Client: The target is a PKD domain-containing protein from Intrasporangiaceae.

Target sequence: MGQIQEAFRRLPFSKPTVKIEPKGNVTLVNLPTYYEATWPRDNGLEPGEVSAPVKLLSWSVEFKVDSHSYTFHYGDGTSSGPVEDAGGGYPDGSVKHTYAKPIDAAAVSVDSRLTGQFRVNGGEWVDIDTIADLQDEPVTTLQVREAKARLYTN

Starting minibinder: GIEEKIETFEEFLKELLEFVMGMEKKSKKEFRKEAKEYFKKAKKAFKELKKEIKETEDPELKEEFKDLKEDIKVAKERIKMYYRALDR

Predicted starting complex, target first:
Amino acid sequence: MGQIQEAFRRLPFSKPTVKIEPKGNVTLVNLPTYYEATWPRDNGLEPGEVSAPVKLLSWSVEFKVDSHSYTFHYGDGTSSGPVEDAGGGYPDGSVKHTYAKPIDAAAVSVDSRLTGQFRVNGGEWVDIDTIADLQDEPVTTLQVREAKARLYTN
Amino acid sequence: GIEEKIETFEEFLKELLEFVMGMEKKSKKEFRKEAKEYFKKAKKAFKELKKEIKETEDPELKEEFKDLKEDIKVAKERIKMYYRALDR
């Protein structure tokens, strides 16, 4: 069990980036901005995928990857999460944030945690009962502007 | 005069931002009609702002026109974001 859990945590996972709306990575103070964790199409493993077999001692182990939770960092010292939802775009996206002050370059990122299942030699799928906590997820830069004309709120 | 031009752009920006704040309360048909008009007006405003930025010599006024252009662009993009969401 411990060797299998350690092997899972060391899988070559992809790292999610943050997709932001409005498009162009520019938003306004006092209006909501929408965020979505997105997984790039690369060689790394993502939620919903099954690994190629991994040899552990004499066993052939496959892993099925699932998402566990996301924590969004908004670049203004605040964050949301952990949440299970990856967010989404306007208007239905569950992850949104409203900035109170302008920021030239807010560093936006999402920390993700993965879980999954494994099977040995093509047997039954069993919960892995561990979390892979991804590190160094990419930063997306967001400009937060204060419009010259006043909004209805100060 | 230059001050009148800046005020005209500021009034347009205010109109856009007020539309953004109220656009979700409008009917789908009403929103689409008004948004299309704002897209046309924004296109015209961008052409005029590009001209003013190029022709204005005073660096502070040039920067004011640039800021107006960027603010109008962000407001327009927020309208466009909702417009695309409704095309589902």

Consultant: All structures and binding outcomes here are computed predictions, with no experimental measurement behind them.

Client: What happens on changing the binder's methionine 21 to tyrosine?

Consultant: Predicted affinity increases greatly, and this becomes the working design. On helix 1, Met21 touches only the target's Leu31. Tyr21 also reaches Leu28, Asn30 and Tyr152 and hydrogen-bonds to the Val29 backbone, so it probably supplies both broader packing and a polar anchor.

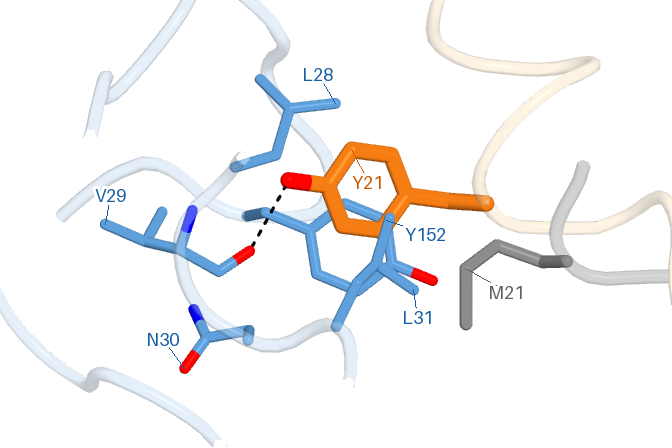
Methionine 21 (gray) to tyrosine (orange), with target residues in blue, including Leu28, Val29 and Leu31. Dashes in these pictures mark polar contacts in a single prediction; the text counts only contacts that most of the models share.

Client: What about leucine 17 to methionine, arginine 78 to methionine and tyrosine 82 to tryptophan?

Consultant: This candidate scores far below the working design. The binder sits differently: residue 17 moves from target Ala147 and Lys148 to Tyr90, while residue 82 leaves Tyr90 for the hydrophobic patch around Leu28. Met78 lacks arginine's hydrogen bond to target Pro32.

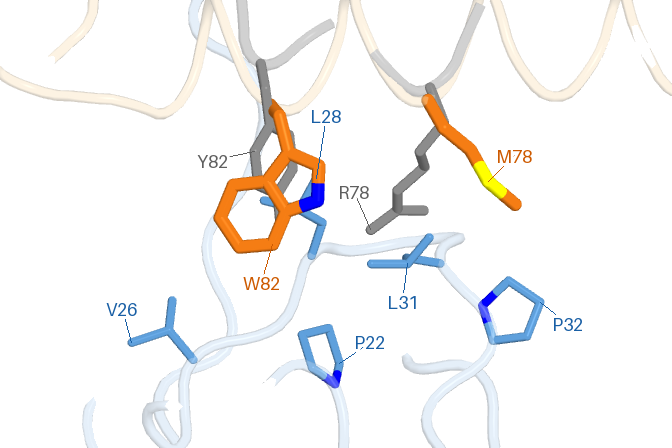
Tyrosine 82 to tryptophan and arginine 78 to methionine, overlaid near target Pro22, Leu28 and Leu31.

Client: And lysine 14 to tryptophan, tyrosine 21 to leucine and valine 74 to isoleucine?

Consultant: The modelled interface deteriorates sharply, leaving no reliable placement. Leucine cannot make Tyr21's hydrogen bond, and isoleucine may crowd target Val26 and Leu28, but the effects cannot be separated.

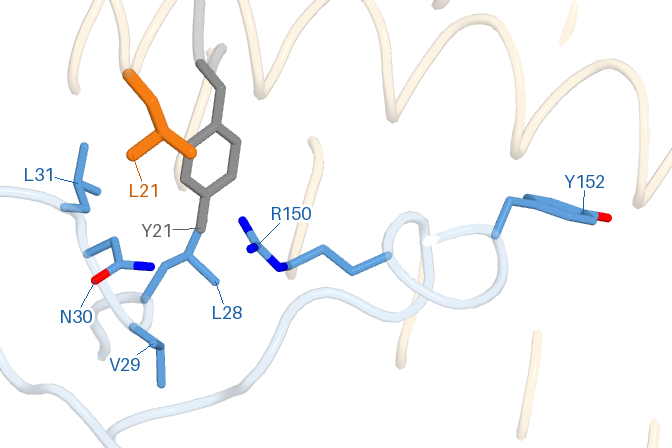
Tyrosine 21 to leucine, near target Leu28, Val29 and Leu31.

Client: Arginine 78 to valine?

Consultant: It is a poorer predicted binder. On helix 3, Val78 keeps target Leu31 and gains Pro22, but loses the packing and backbone hydrogen bond at Pro32. Valine may be too short to compensate.

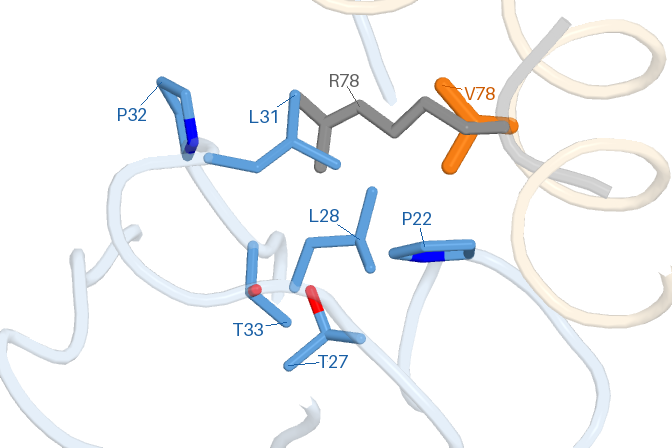
Arginine 78 to valine, beside target Pro22, Leu31 and Pro32.

Client: Leucine 13 to tyrosine, with arginine 78 to methionine?

Consultant: Predicted affinity decreases. The binder docks differently, with residue 13 grazing target Pro32 instead of Lys148. Met78 lies against target Pro22, Leu28 and Leu31 but gives up the Pro32 hydrogen bond. Either edit could be responsible.

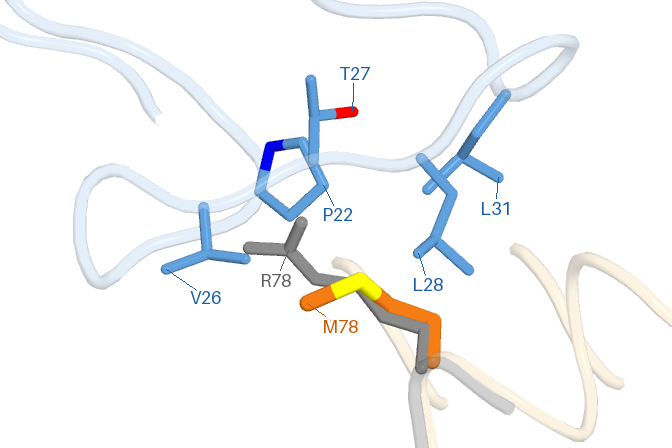
Arginine 78 to methionine, overlaid near target Pro22, Leu28 and Leu31.

Client: How does leucine 17 to isoleucine fare?

Consultant: It scores about level, so Leu17 stays. Isoleucine retains target Ala147 and loses Lys148, suggesting that the latter contact matters little.

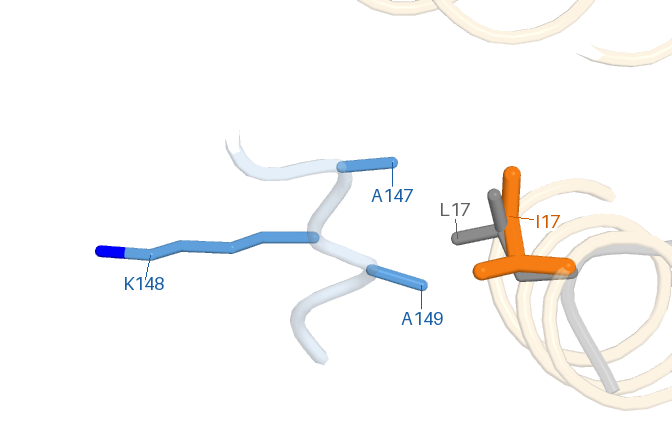
Leucine 17 to isoleucine, beside target Ala147, Lys148 and Ala149.

Client: Leucine 68 to tyrosine, plus arginine 78 to phenylalanine?

Consultant: The modelled interface improves, and both edits enter the working design. Tyr68 reaches target Leu151, where leucine had no consistent partner. Phe78 gives up Pro32 but covers the target's Pro22, Thr27, Leu28 and Leu31, a largely nonpolar patch that plausibly suits a ring. Binder Arg84 also gains a salt bridge to target Glu21. Neither edit can take sole credit.

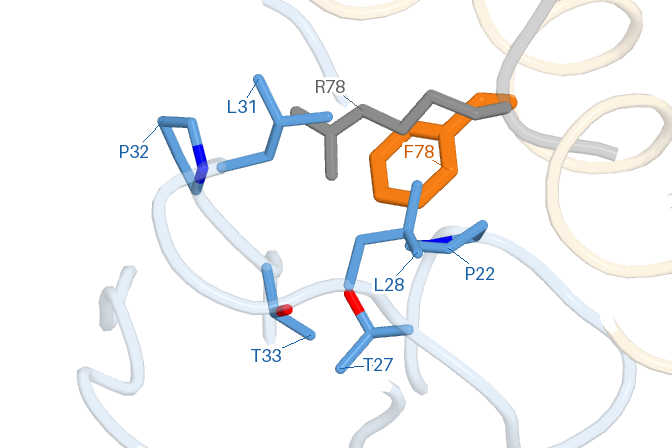
Arginine 78 to phenylalanine, among target Pro22, Thr27, Leu28 and Leu31.

Client: Glutamate 10 to arginine, glutamate 70 to isoleucine and phenylalanine 78 to leucine?

Consultant: This is a much poorer predicted binder, with no dependable docking. Glu10 lies near target Arg150 and Glu70 against Arg145, so the charge shift may be unfavorable. Leucine also offers less packing surface than Phe78.

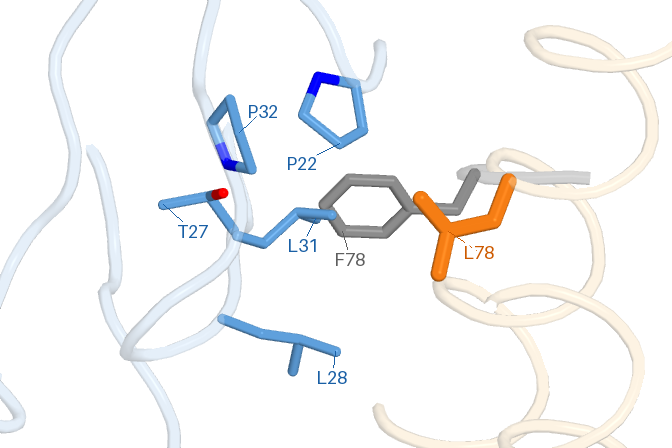
Phenylalanine 78 to leucine, near target Pro22, Leu28 and Leu31.

Client: Glycine 22 to asparagine?

Consultant: Predicted affinity is essentially unchanged, and glycine stays. Neither residue makes lasting contact with the target from this helix 1 position.

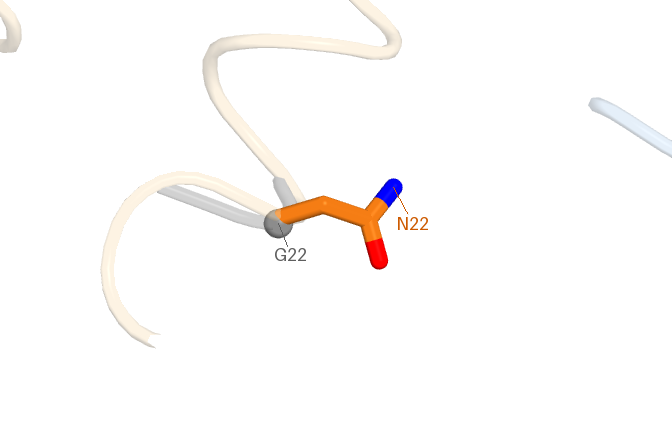
Glycine 22 to asparagine, with no target residue close enough to draw.

Client: What of tyrosine 21 to tryptophan, phenylalanine 78 to tryptophan and arginine 84 to glutamine?

Consultant: The candidate scores far below the working design, and its placement is uncertain. The larger rings may not fit around target Leu28 and Leu31, and glutamine cannot keep the salt bridge to Glu21.

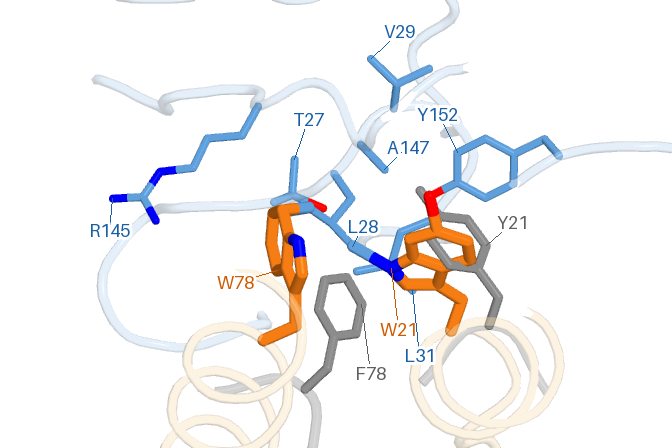
Tyrosine 21 and phenylalanine 78 to tryptophan, near target Thr27, Leu28 and Leu31.

Client: Leucine 17 to lysine, with glutamate 24 to arginine?

Consultant: Predicted affinity decreases steeply. The binder relocates: residue 17 leaves target Ala147 for Ser58 and Trp59, and residue 24 trades its hydrogen bond with target Tyr90 for a glancing contact with Glu124. Added positive charge may suit the original, rather basic site poorly.

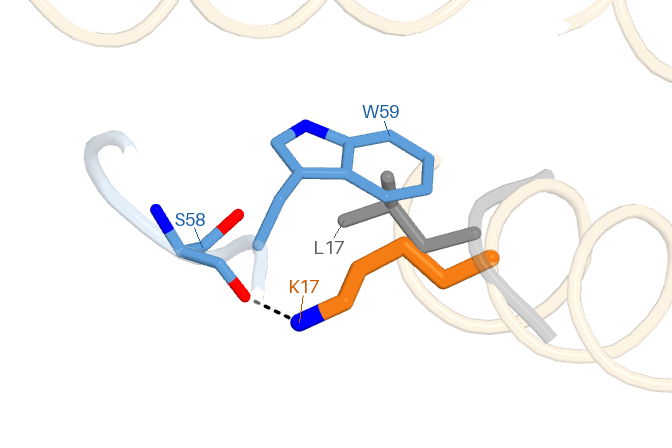
Leucine 17 to lysine, overlaid beside target Ser58 and Trp59.

Client: Leucine 61 to serine and methionine 81 to serine?

Consultant: The modelled interface deteriorates severely, and no convincing arrangement emerges. Leu61 rests on target Leu151, and Met81 on Glu21, Pro22 and Tyr90. Small, polar serines probably lose that packing and may weaken helix 3.

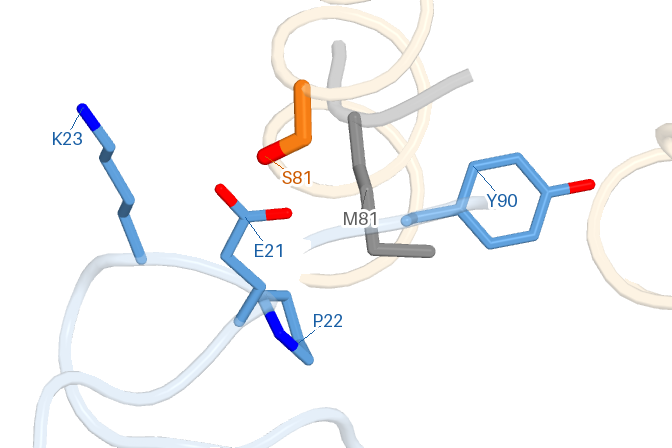
Methionine 81 to serine, near target Glu21, Pro22 and Tyr90.

Client: Glutamate 70 to asparagine, with phenylalanine 78 to tyrosine?

Consultant: It is a comparable predicted binder, and neither edit is kept. Asn70 still touches target Arg145. Tyr78 preserves the ring's packing and adds hydrogen bonds to target Thr27 and the Pro32 backbone, perhaps only repaying the cost of taking its hydroxyl out of water.

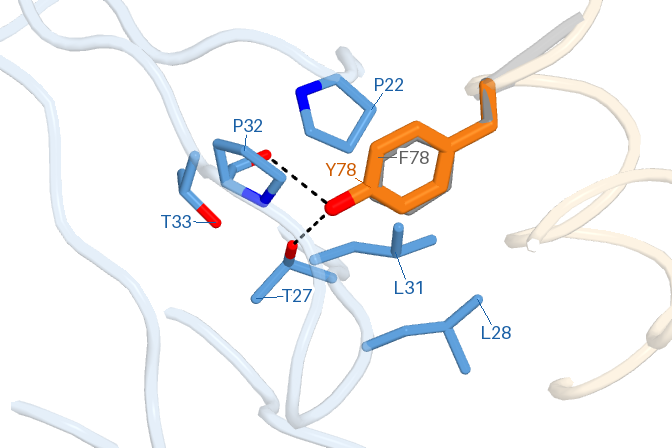
Phenylalanine 78 to tyrosine, beside target Thr27, Leu31 and Pro32.

Client: Aspartate 67 to glutamate, isoleucine 72 to phenylalanine and tyrosine 82 to lysine?

Consultant: This candidate scores above the working design and replaces it. Glu67 keeps its backbone hydrogen bond to target Arg145 and adds a salt bridge, plausibly through longer reach. Phe72 has no stable target contact, and Lys82 meets target Tyr90 as tyrosine did. Binder Asp71 also gains a hydrogen bond to the target's Lys148 backbone. The individual contributions remain unresolved.

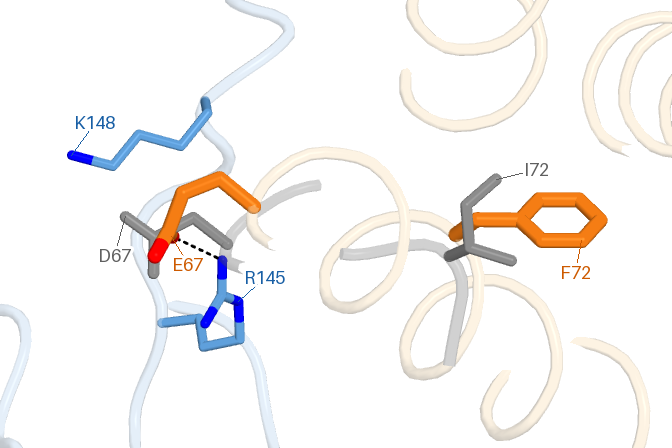
Aspartate 67 to glutamate and isoleucine 72 to phenylalanine, with target Arg145 and Lys148.

Client: Tyrosine 68 to leucine, plus methionine 81 to tyrosine?

Consultant: Predicted affinity decreases greatly, and the binder cannot be placed with confidence. The ring against target Lys148 is gone, and Tyr81 may be too rigid for methionine's space between target Pro22 and Tyr90.

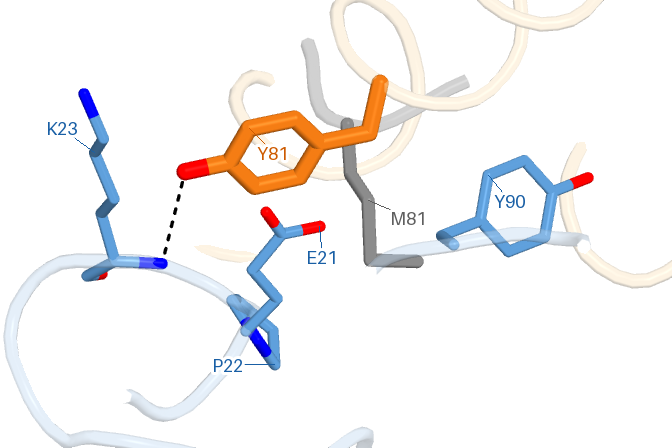
Methionine 81 to tyrosine, near target Glu21, Pro22 and Tyr90.

Client: Tyrosine 21 to phenylalanine?

Consultant: That gives a far poorer predicted binder, without a trustworthy placement. Only the hydroxyl is removed, which suggests that its hydrogen bond to the target's Val29 backbone is a key anchor.

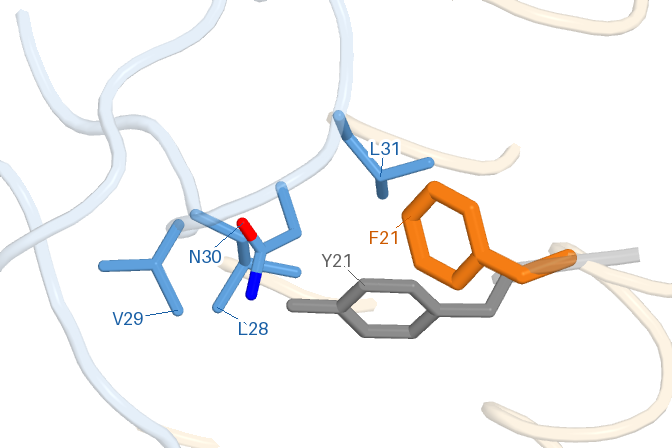
Tyrosine 21 to phenylalanine, overlaid near target Leu28, Val29, Asn30 and Leu31.

Client: Leucine 17 to methionine and phenylalanine 78 to methionine?

Consultant: The modelled interface deteriorates badly. The binder shifts, both methionines meet target Leu151, and Met78 retains only Leu31 from the ring's patch. Binder Tyr21 loses its bond to target Val29, which may explain part of the drop.

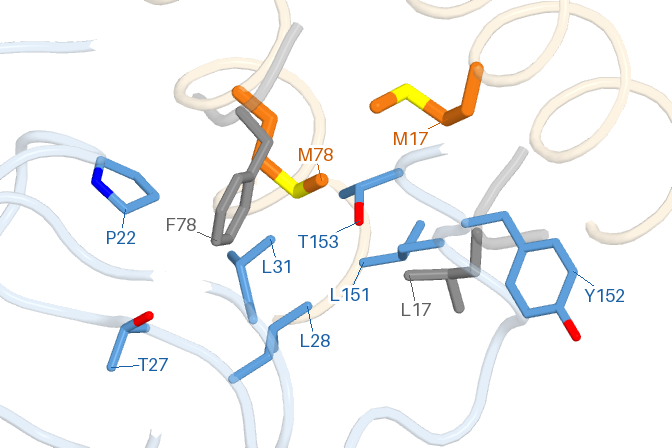
Phenylalanine 78 and leucine 17 to methionine, near target Leu28, Leu31 and Leu151.

Client: Leucine 17 to phenylalanine, glutamate 77 to serine and phenylalanine 78 to tyrosine?

Consultant: It scores far below the working design. Residue 17 moves from target Ala147 to Leu28, Ser77 swaps packing against target Lys23 for a bond to its backbone, and binder Asp71 loses its bond to target Lys148. Tyr78 makes the same contacts as when it was tolerated, so suspicion falls on the other edits.

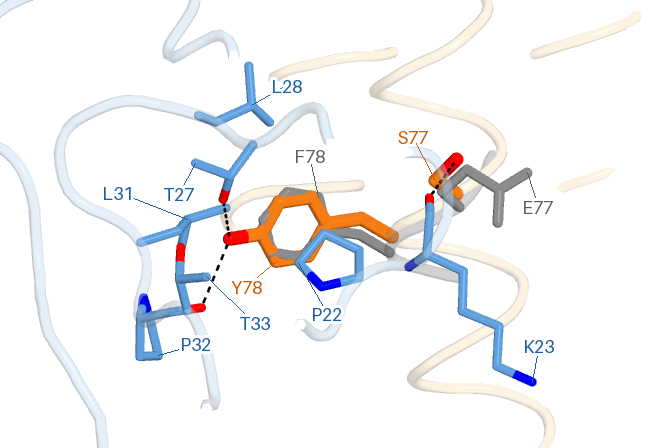
Phenylalanine 78 to tyrosine and glutamate 77 to serine, near target Lys23, Thr27 and Pro32.

Client: Which design is best overall?

Consultant: The one carrying Tyr21, Glu67, Tyr68, Phe72, Phe78 and Lys82, a far better predicted binder than the start: GIEEKIETFEEFLKELLEFVYGMEKKSKKEFRKEAKEYFKKAKKAFKELKKEIKETEDPELKEEFKEYKEDFKVAKEFIKMKYRALDR

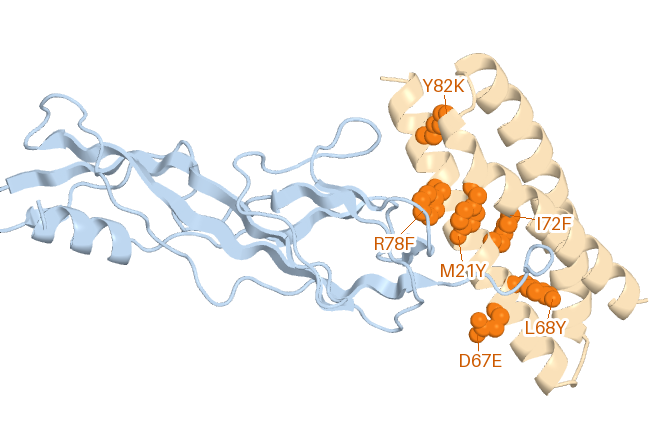
The final complex, with the target pale blue, the binder pale orange and the changed side chains as orange spheres.

Client: What does this target want from a binder?

Consultant: On helix 1, the predictions favor tyrosine at 21, its ring against target Leu28 and Leu31 and its hydroxyl at the Val29 backbone. They accept leucine or isoleucine at 17, beside target Ala147.

On helix 3, they favor phenylalanine or tyrosine at 78, joining Val74 on the target's hydrophobic patch, and flexible Met81 between target Pro22 and Tyr90. Around these, acidic residues at 67 and 71 pair with target Arg145, Tyr68 rests on target Lys148, and Arg84 pairs with target Glu21.

They argue against removing the hydroxyl at 21 or placing valine at 78. Less certainly, since those edits come in combinations, they disfavor tryptophan at either position, methionine or leucine at 78, serine or tyrosine at 81, and extra positive charge on helix 1.